# Fitting a minibinder to a DUF1801 protein

The target is a DUF1801 domain-containing protein from Flavobacteriales: MNQEVTEFLDGLNHPLRTEIEHLRTLILNAEDRLTENVKWNGPNYSIDDADRITMKIHPPKQIQLIFHRGAKKLEQPKAPMISSRSKLLVWKGNDRAIASFKNLDDIGKGKTELMEIVKSWIQATS

The starting design is a 69-residue minibinder: QLLEDFDPNDPEDRRRYRELKRELFEEFVRRGGDPSQVDFIILILGDPDEADDPAAYKRAYDEFVRDYQ

The predicted pose of the binder on its target:
Amino acid sequence: MNQEVTEFLDGLNHPLRTEIEHLRTLILNAEDRLTENVKWNGPNYSIDDADRITMKIHPPKQIQLIFHRGAKKLEQPKAPMISSRSKLLVWKGNDRAIASFKNLDDIGKGKTELMEIVKSWIQATS
Amino acid sequence: QLLEDFDPNDPEDRRRYRELKRELFEEFVRRGGDPSQVDFIILILGDPDEADDPAAYKRAYDEFVRDYQ
């Protein structure tokens, strides 16, 4: 758990703080090469300084995990970056996808599948 | 600077903020940003019209544009 991210979240009084903490743990446990920082106004996850997963926490109605390949525009792949057929993911092109969680129940139901998605995403983009 | 006096409960400040945020996206494209990346900015940072903290949004936007280049 990165202390800078914890301090950032402590300053927000976010109504979904419990959900955020669960997702932070799941992401970091899914792939131990990930590092966590504050970026783009939220928790951010990178490998070797390449940004790959961003937690969108504003507005505070839900938490979204955005799977991507960083801010710089890259050549679009011909097919989705991972072959997951999970309904957790809403695809926004072939190299961007969103998983959304409104409460702890959503996280619990999607936990195993989310961890598999995180591993697959990092393997496909590293 | 215009974002320093923002009162989120004042409808006129909300309107001026939405106009300023629209200008940010027009500037992004004018500086050579790919228009399709505007959708990605909204995906990562949120809809400008829903931002609760315009100074924080502006800092995140500037951070994104720096990383984009």

The site spans target strands and loops. It offers the nonpolar side chains of Trp40, Ile66 and Ile98, alongside Thr54, His68 and the positively charged Lys39, Lys73 and Arg96. The binder's second helix lies against the strands, and its third meets the target around Trp40.

All structures and outcomes here are computed rather than measured, so real binding may differ. Each trial mutates the best design so far, called the reference, and is compared with it.

## The binder's helices and the loop between them

Q: Is the interaction with the target likely to be reinforced by E50Q?

A: No, it is likely left as is. Binder Glu50 sits in a loop and only grazes target Pro59, and the neutral glutamine finds no lasting partner. A few contacts shift elsewhere, but this charge seems to matter little in the starting design, which remains the reference.

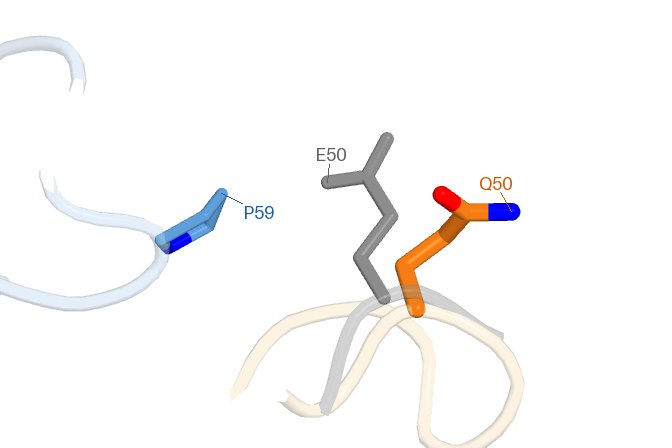
E50Q near target Pro59, with the old side chain in gray, the new one in orange and the target in blue. In every panel, a dashed line is a polar contact in that particular model; the text goes by what most predictions agree on, which may be fewer bonds.

Q: Is D34V+F40D+L45F expected to be affinity-enhancing or affinity-reducing?

A: It is expected to be strongly reducing, and is dropped. In the reference, binder Asp34 forms a salt bridge from its loop to target Lys73. On the second helix, Phe40 rests against target His68 and Arg96, and Leu45 against target Trp40. The variant cannot be placed reliably, so its contacts are unknown. Removing a charge pair and putting a charge at a packing position are both plausible costs.

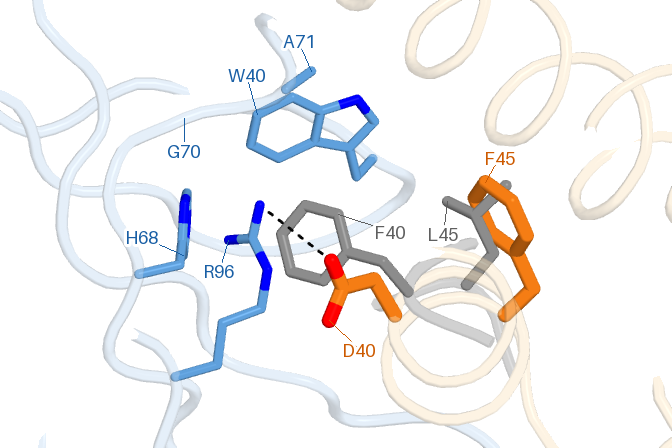
F40D+L45F, with target Trp40, His68 and Arg96.

Q: What happens to predicted binding if we go with E63W?

A: It gets weaker, so Glu63 stays. On the binder's third helix, this glutamate lies against target Lys39 and Trp40 and hydrogen-bonds to the Trp40 backbone. Tryptophan keeps the packing but loses the bond, and binder Asp67 also lets go of Trp40. The bulky ring appears to be a poor trade for those polar contacts.

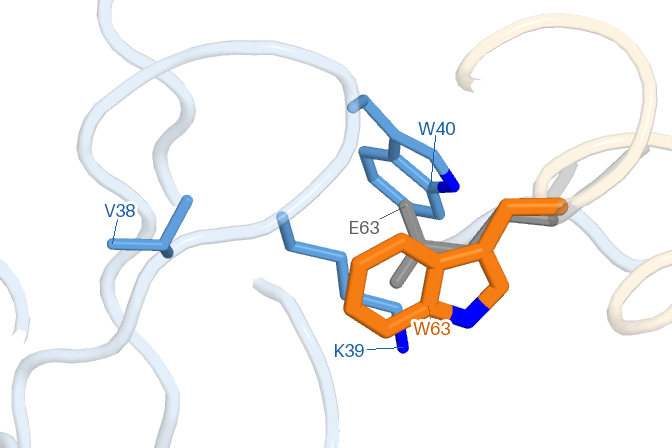
E63W beside target Val38, Lys39 and Trp40.

Q: Is the interaction likely to be reinforced by F40L+I44L+D52I?

A: Yes, it is likely reinforced, and this becomes the reference. Binder Leu40 keeps the contact with target His68 but not Arg96, while Leu44 meets target Trp40, Thr54 and Ile66 as isoleucine did. In the binder's loop, Asp52 hardly reached the target, whereas Ile52 settles against target Asn41 and His58. The backbone of binder Ala56 also gains a hydrogen bond to Asn41. Better loop packing or a better leucine fit could explain the gain, but the mutations are not tested separately.

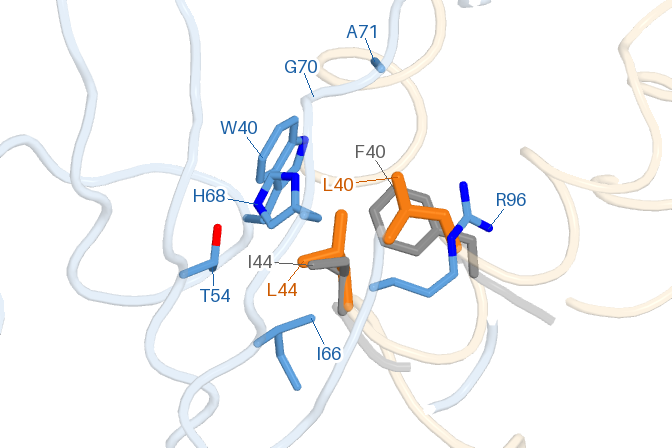
F40L+I44L among target Trp40, Thr54, Ile66, His68 and Arg96.

## The second helix and the target's strands

Q: Is L44F expected to enhance or reduce affinity?

A: It is expected to reduce it sharply, so Leu44 stays. Phenylalanine keeps leucine's contacts with target Trp40, Thr54 and Ile66 and also reaches His68. Meanwhile binder Leu40 loses His68, and binder Gln37 loses its hydrogen bonds to target Arg96 and the Ala71 backbone. The larger ring seems to make its extra contact at its neighbors' expense.

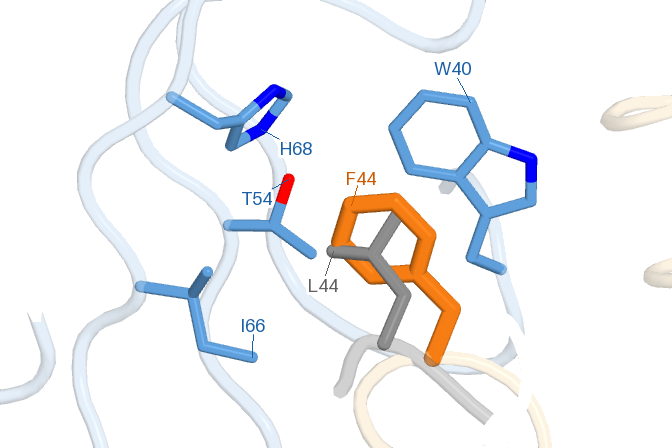
L44F with target Trp40, Thr54, Ile66 and His68.

Q: What happens to modelled binding with S36D?

A: It improves, and S36D joins the reference. Binder Ser36, on the second helix, has a backbone hydrogen bond with target Arg96. Aspartate keeps it and adds a salt bridge to target Lys73. A negative side chain probably suits this positively charged patch, and no other contact is given up for it.

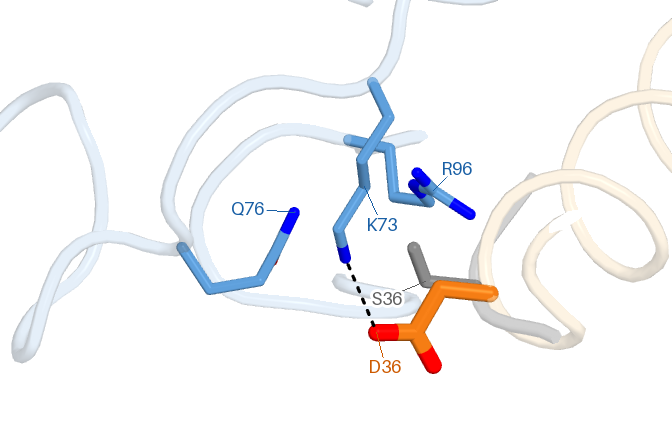
S36D near target Lys73, Gln76 and Arg96.

Q: Is L40F+L45I+I52N likely to reinforce the interaction?

A: No, it likely undermines it, and the reference stands. Binder Phe40 adds target Trp40 and Ala71 to the His68 and Arg96 that leucine touches in the current reference. However, binder position 45 loses target Trp40, and position 52 loses target His58. Binder Asp36 and Gln37 also give up polar contacts. These losses may outweigh the ring's broader packing, though no single mutation can be blamed.

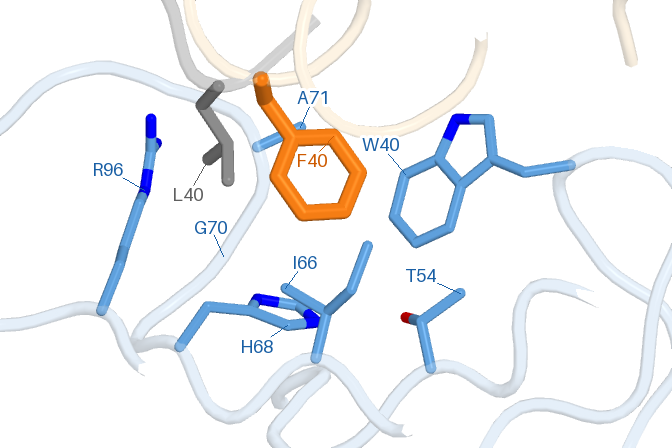
L40F with target Trp40, His68, Ala71 and Arg96.

Q: Should we expect L43F to be affinity-enhancing or affinity-reducing?

A: It is expected to be strongly reducing, and Leu43 is retained. This binder leucine lies against target Lys92 and Arg96, whose long side chains offer nonpolar stems. Phenylalanine touches both and adds target Ile66 and Ile98, but binder Ala56 loses its bond to target Asn41, and binder Tyr68 leaves target Ala71. Extra bulk on the second helix may disturb how the third one sits.

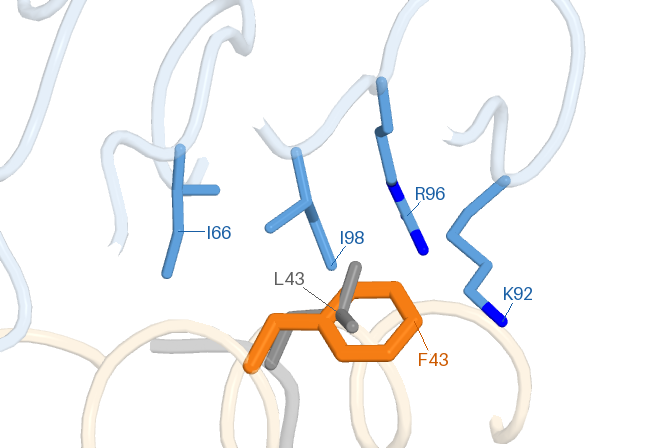
L43F among target Ile66, Lys92, Arg96 and Ile98.

## Around target Trp40 and Asn41

Q: What happens to predicted binding if we make E50D+E63Q+Y68D?

A: It weakens, and none of these is kept. In the reference, binder Glu50 now forms a salt bridge with target Lys56 and touches Pro59; the shorter aspartate does neither. Binder Gln63 touches target Lys39 but lacks glutamate's bond to the Trp40 backbone. Binder Asp68 only skims target Ala71, where tyrosine packed. Each mutation gives something up, so the cost may be shared.

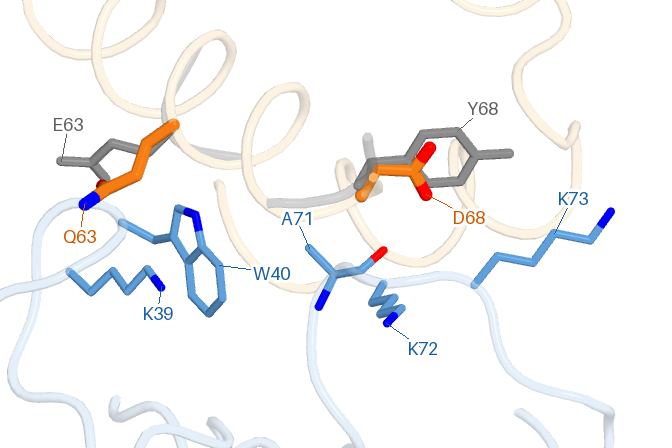
E63Q+Y68D with target Lys39, Trp40, Ala71, Lys72 and Lys73.

Q: Is the interaction likely to be reinforced by L44M?

A: No, it is likely undermined severely, so Leu44 stays. Methionine keeps the contacts with target Trp40, Thr54 and Ile66 and, like phenylalanine, extends to His68. Binder Ala56 loses its bond to target Asn41. These modest changes do not fully explain so large a drop, but the result suggests that shape matters here as well as hydrophobicity.

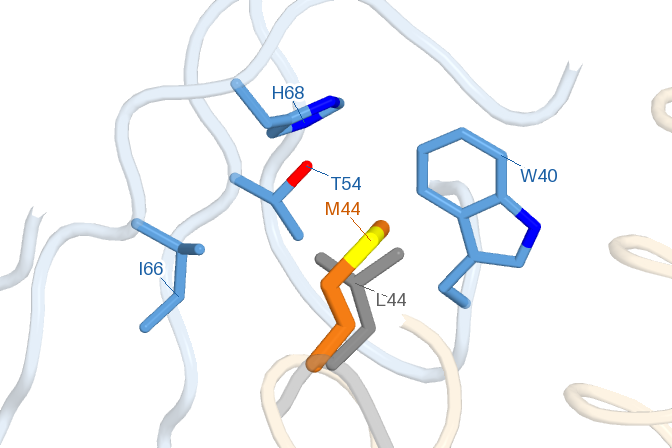
L44M against target Trp40, Thr54, Ile66 and His68.

Q: Is A56T expected to be affinity-enhancing or affinity-reducing?

A: It is expected to be enhancing, and enters the reference. On the binder's third helix, Ala56 meets target Asn41 through a backbone hydrogen bond, whereas threonine packs against it instead. Binder Gly46 gains a backbone bond to target Lys56, while binder Glu50 leaves target Pro59. The somewhat larger side chain may fill the space beside Asn41 better.

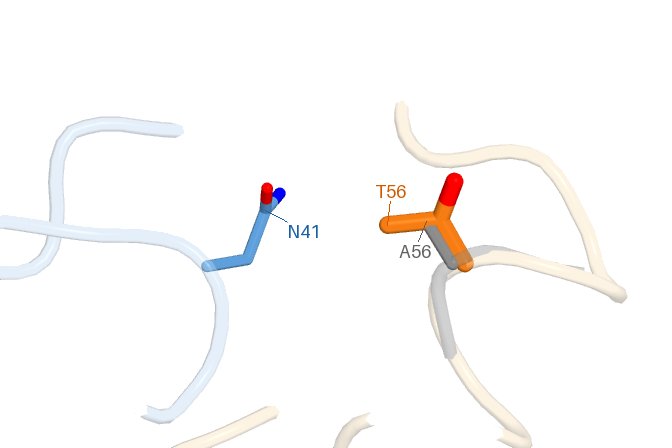
A56T next to target Asn41.

Q: What becomes of predicted binding with L43K+L45I+A60K?

A: It gets much weaker, and the set is discarded. In the reference, binder Leu43 lies against target Lys92 and Arg96, while binder Leu45 and Ala60 touch target Trp40. No dependable pose emerges for the variant, leaving only chemistry to go on. Lys43 could be repelled by the target's positive charges, and Lys60 could crowd the tryptophan.

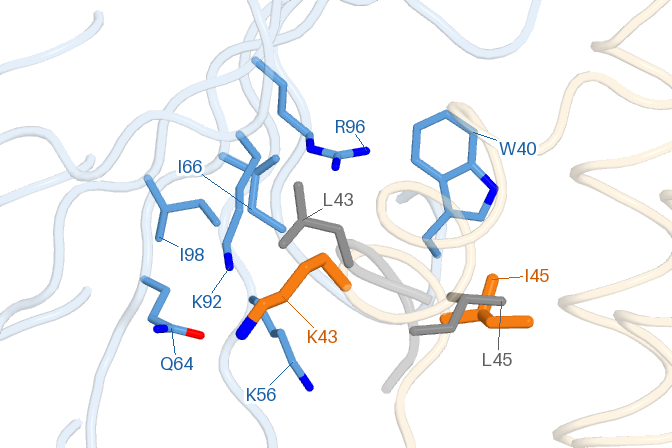
L43K+L45I with target Trp40, Lys56, Lys92 and Arg96.

## The target's Lys73 loop and the neighboring strands

Q: Is Y68K likely to reinforce the interaction?

A: No, it likely undermines it greatly, and Tyr68 stays. Lysine on the binder's third helix still touches target Ala71, as tyrosine does. However, binder Asp36 loses its salt bridge to target Lys73, and binder Gly46 its bond to target Lys56. These changes may not explain the whole drop. Losing the broad ring and placing a positive charge near target Lys72 and Lys73 could both contribute.

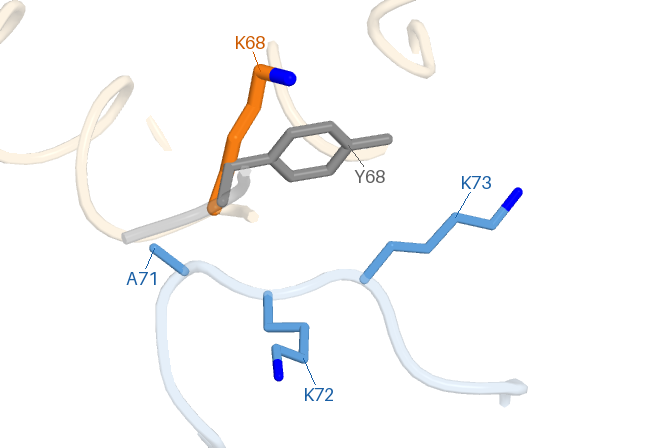
Y68K beside target Ala71, Lys72 and Lys73.

Q: Is L44Q expected to raise or lower affinity?

A: It is expected to lower it steeply, and is not kept. Glutamine leaves leucine's place against target Trp40, Thr54 and Ile66 and meets target Lys56 instead. The whole binder shifts, and its Asp34 and Asp36 lose their salt bridges to target Lys73. A polar amide is probably ill suited to this largely nonpolar patch, which appears to help position the helix.

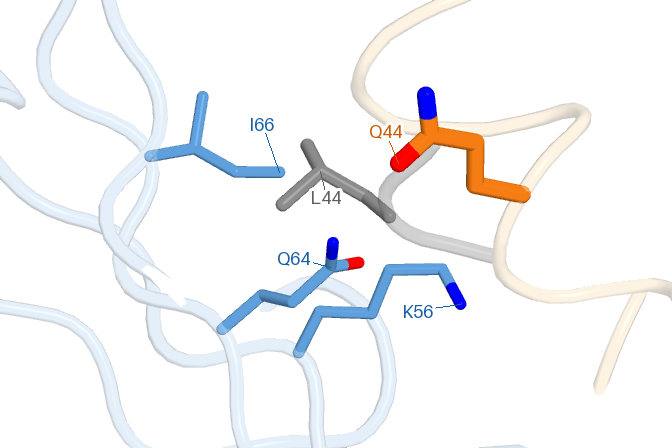
L44Q with target Lys56, Gln64 and Ile66, the old binder laid onto the new pose.

Q: What happens to computed binding if we go with D36S+I42F+A51P?

A: It gets weaker, so the reference holds. Binder Ser36 keeps the backbone bond to target Arg96 but loses aspartate's salt bridge to Lys73 and its contact with Gln76. Binder positions 42 and 51 have no stable target contact before or after. Undoing the earlier S36D gain is the likeliest cause, though the other mutations could affect the binder's own shape.

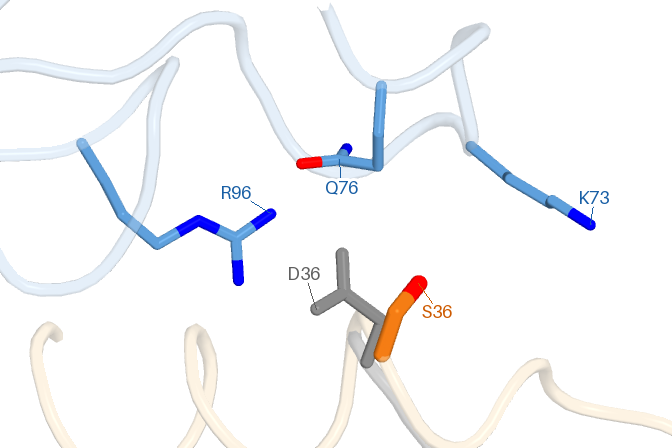
D36S near target Lys73, Gln76 and Arg96.

## The binder's connecting loop and third helix

Q: Is the interaction likely to be reinforced by A51I?

A: No, it is likely left as is, and Ala51 stays. Neither side chain at this binder loop position engages the target steadily, so the added nonpolar surface seems to go unused. The salt bridge from binder Asp36 to target Lys73 disappears without a clear penalty, a caution against explaining any outcome by that contact alone.

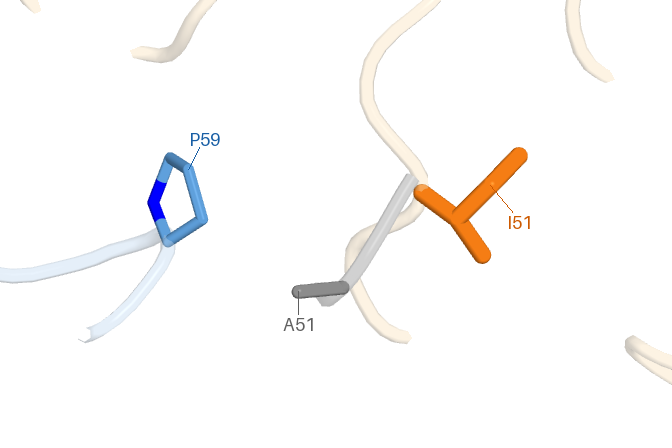
A51I with target Pro59.

Q: Is F64W expected to be affinity-enhancing or affinity-reducing?

A: It is expected to be reducing, so Phe64 remains. From the binder's third helix, both rings touch target Trp40 and Ala71. With tryptophan, binder Leu43 loses target Arg96, and binder Asp36 and Gly46 lose polar contacts. The larger ring finds no new partner and may nudge the rest of the interface out of place.

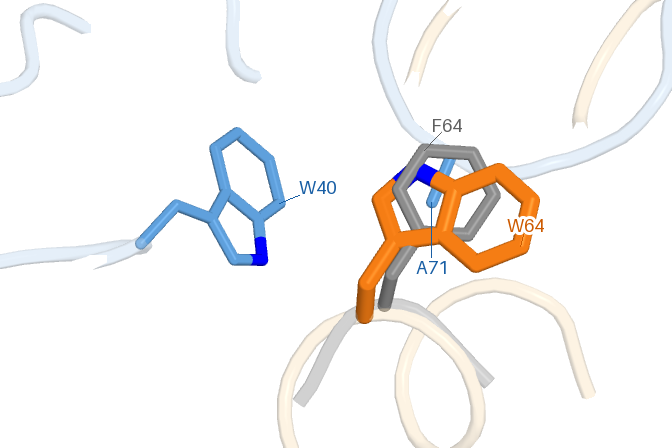
F64W against target Trp40 and Ala71.

Q: What happens to predicted binding with D47P?

A: It is roughly unchanged, and the reference keeps Asp47. This binder loop residue only brushes target Pro59, and proline makes no lasting contact. Neighboring Gly46 loses its backbone bond to target Lys56, which suggests that this bond is dispensable and that the loop tolerates a more constrained residue here.

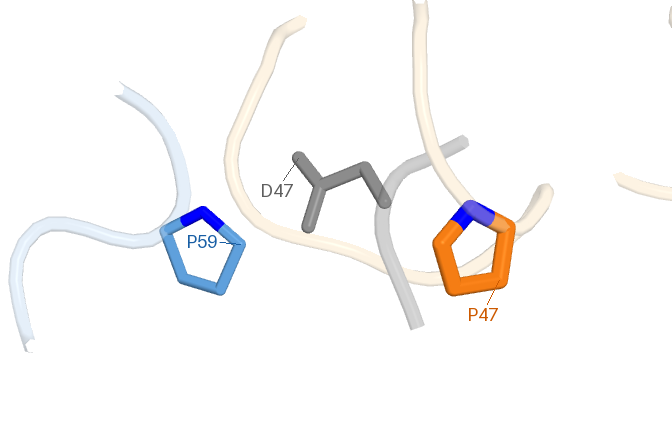
D47P near target Pro59.

Q: Is the interaction likely to be reinforced by I52V+E63I+F64M?

A: No, it is likely undermined badly, and the set is dropped. In the reference, binder Ile52 touches target His58, Glu63 bonds to the backbone of target Trp40, and Phe64 rests on target Trp40 and Ala71. The variant's placement is too uncertain to read contacts from. Trimming the loop side chain, removing a hydrogen-bond acceptor and losing an aromatic ring could each play a part.

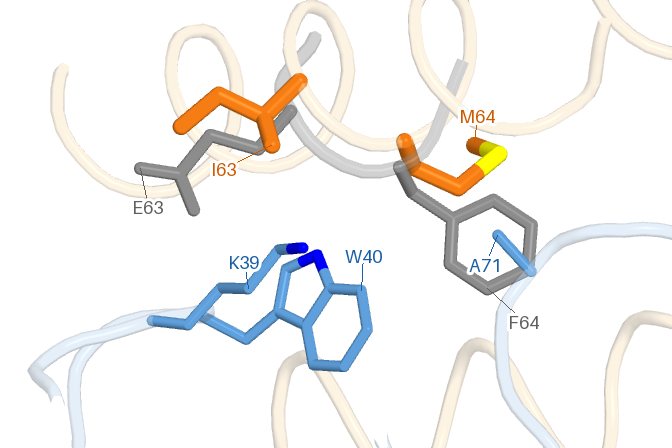
E63I+F64M with target Lys39, Trp40 and Ala71, the variant laid onto the earlier design's pose.

## The interface as a whole

The best design carries S36D+F40L+I44L+D52I+A56T. It is predicted to bind far better than the start, with a confidently modelled interface.

Its sequence is: QLLEDFDPNDPEDRRRYRELKRELFEEFVRRGGDPDQVDLIILLLGDPDEAIDPATYKRAYDEFVRDYQ

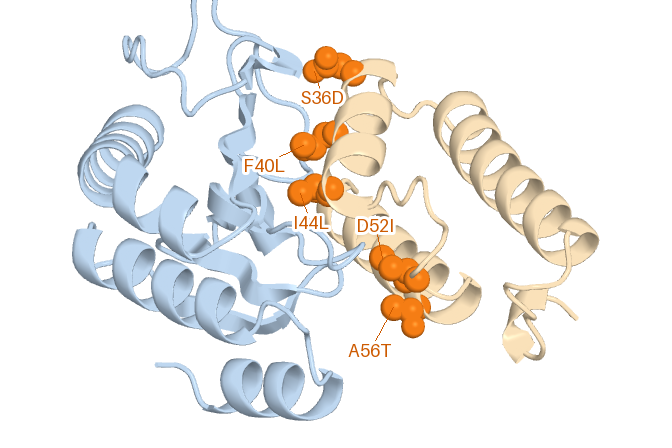
The final complex, with the target in pale blue, the binder in pale orange and side chains that differ from the start as orange spheres.

The predictions favor a closely fitted nonpolar center on the binder's second helix: Leu44 against target Trp40, Thr54 and Ile66, and Leu43 against target Lys92 and Arg96. Binder Leu45, Ala60 and Phe64 complete the packing around Trp40. Binder Leu40 on target His68 and Ile52 on target His58 also appear suitable, though their benefit is seen only together with Leu44.

Around that center, the predictions favor acidic binder residues at 34 and 36 facing target Lys73, threonine at 56 beside target Asn41, glutamate at 63 for the target's Trp40 backbone, and tyrosine at 68 on target Ala71. Binder Gln37 supplies further hydrogen bonds but is never varied.

They argue against phenylalanine at binder position 43 or 44, methionine or glutamine at 44, tryptophan at 63 or 64, and lysine at 68. In these models, a side chain that fits and preserves its neighbors' contacts tends to do better than one that simply touches more of the target.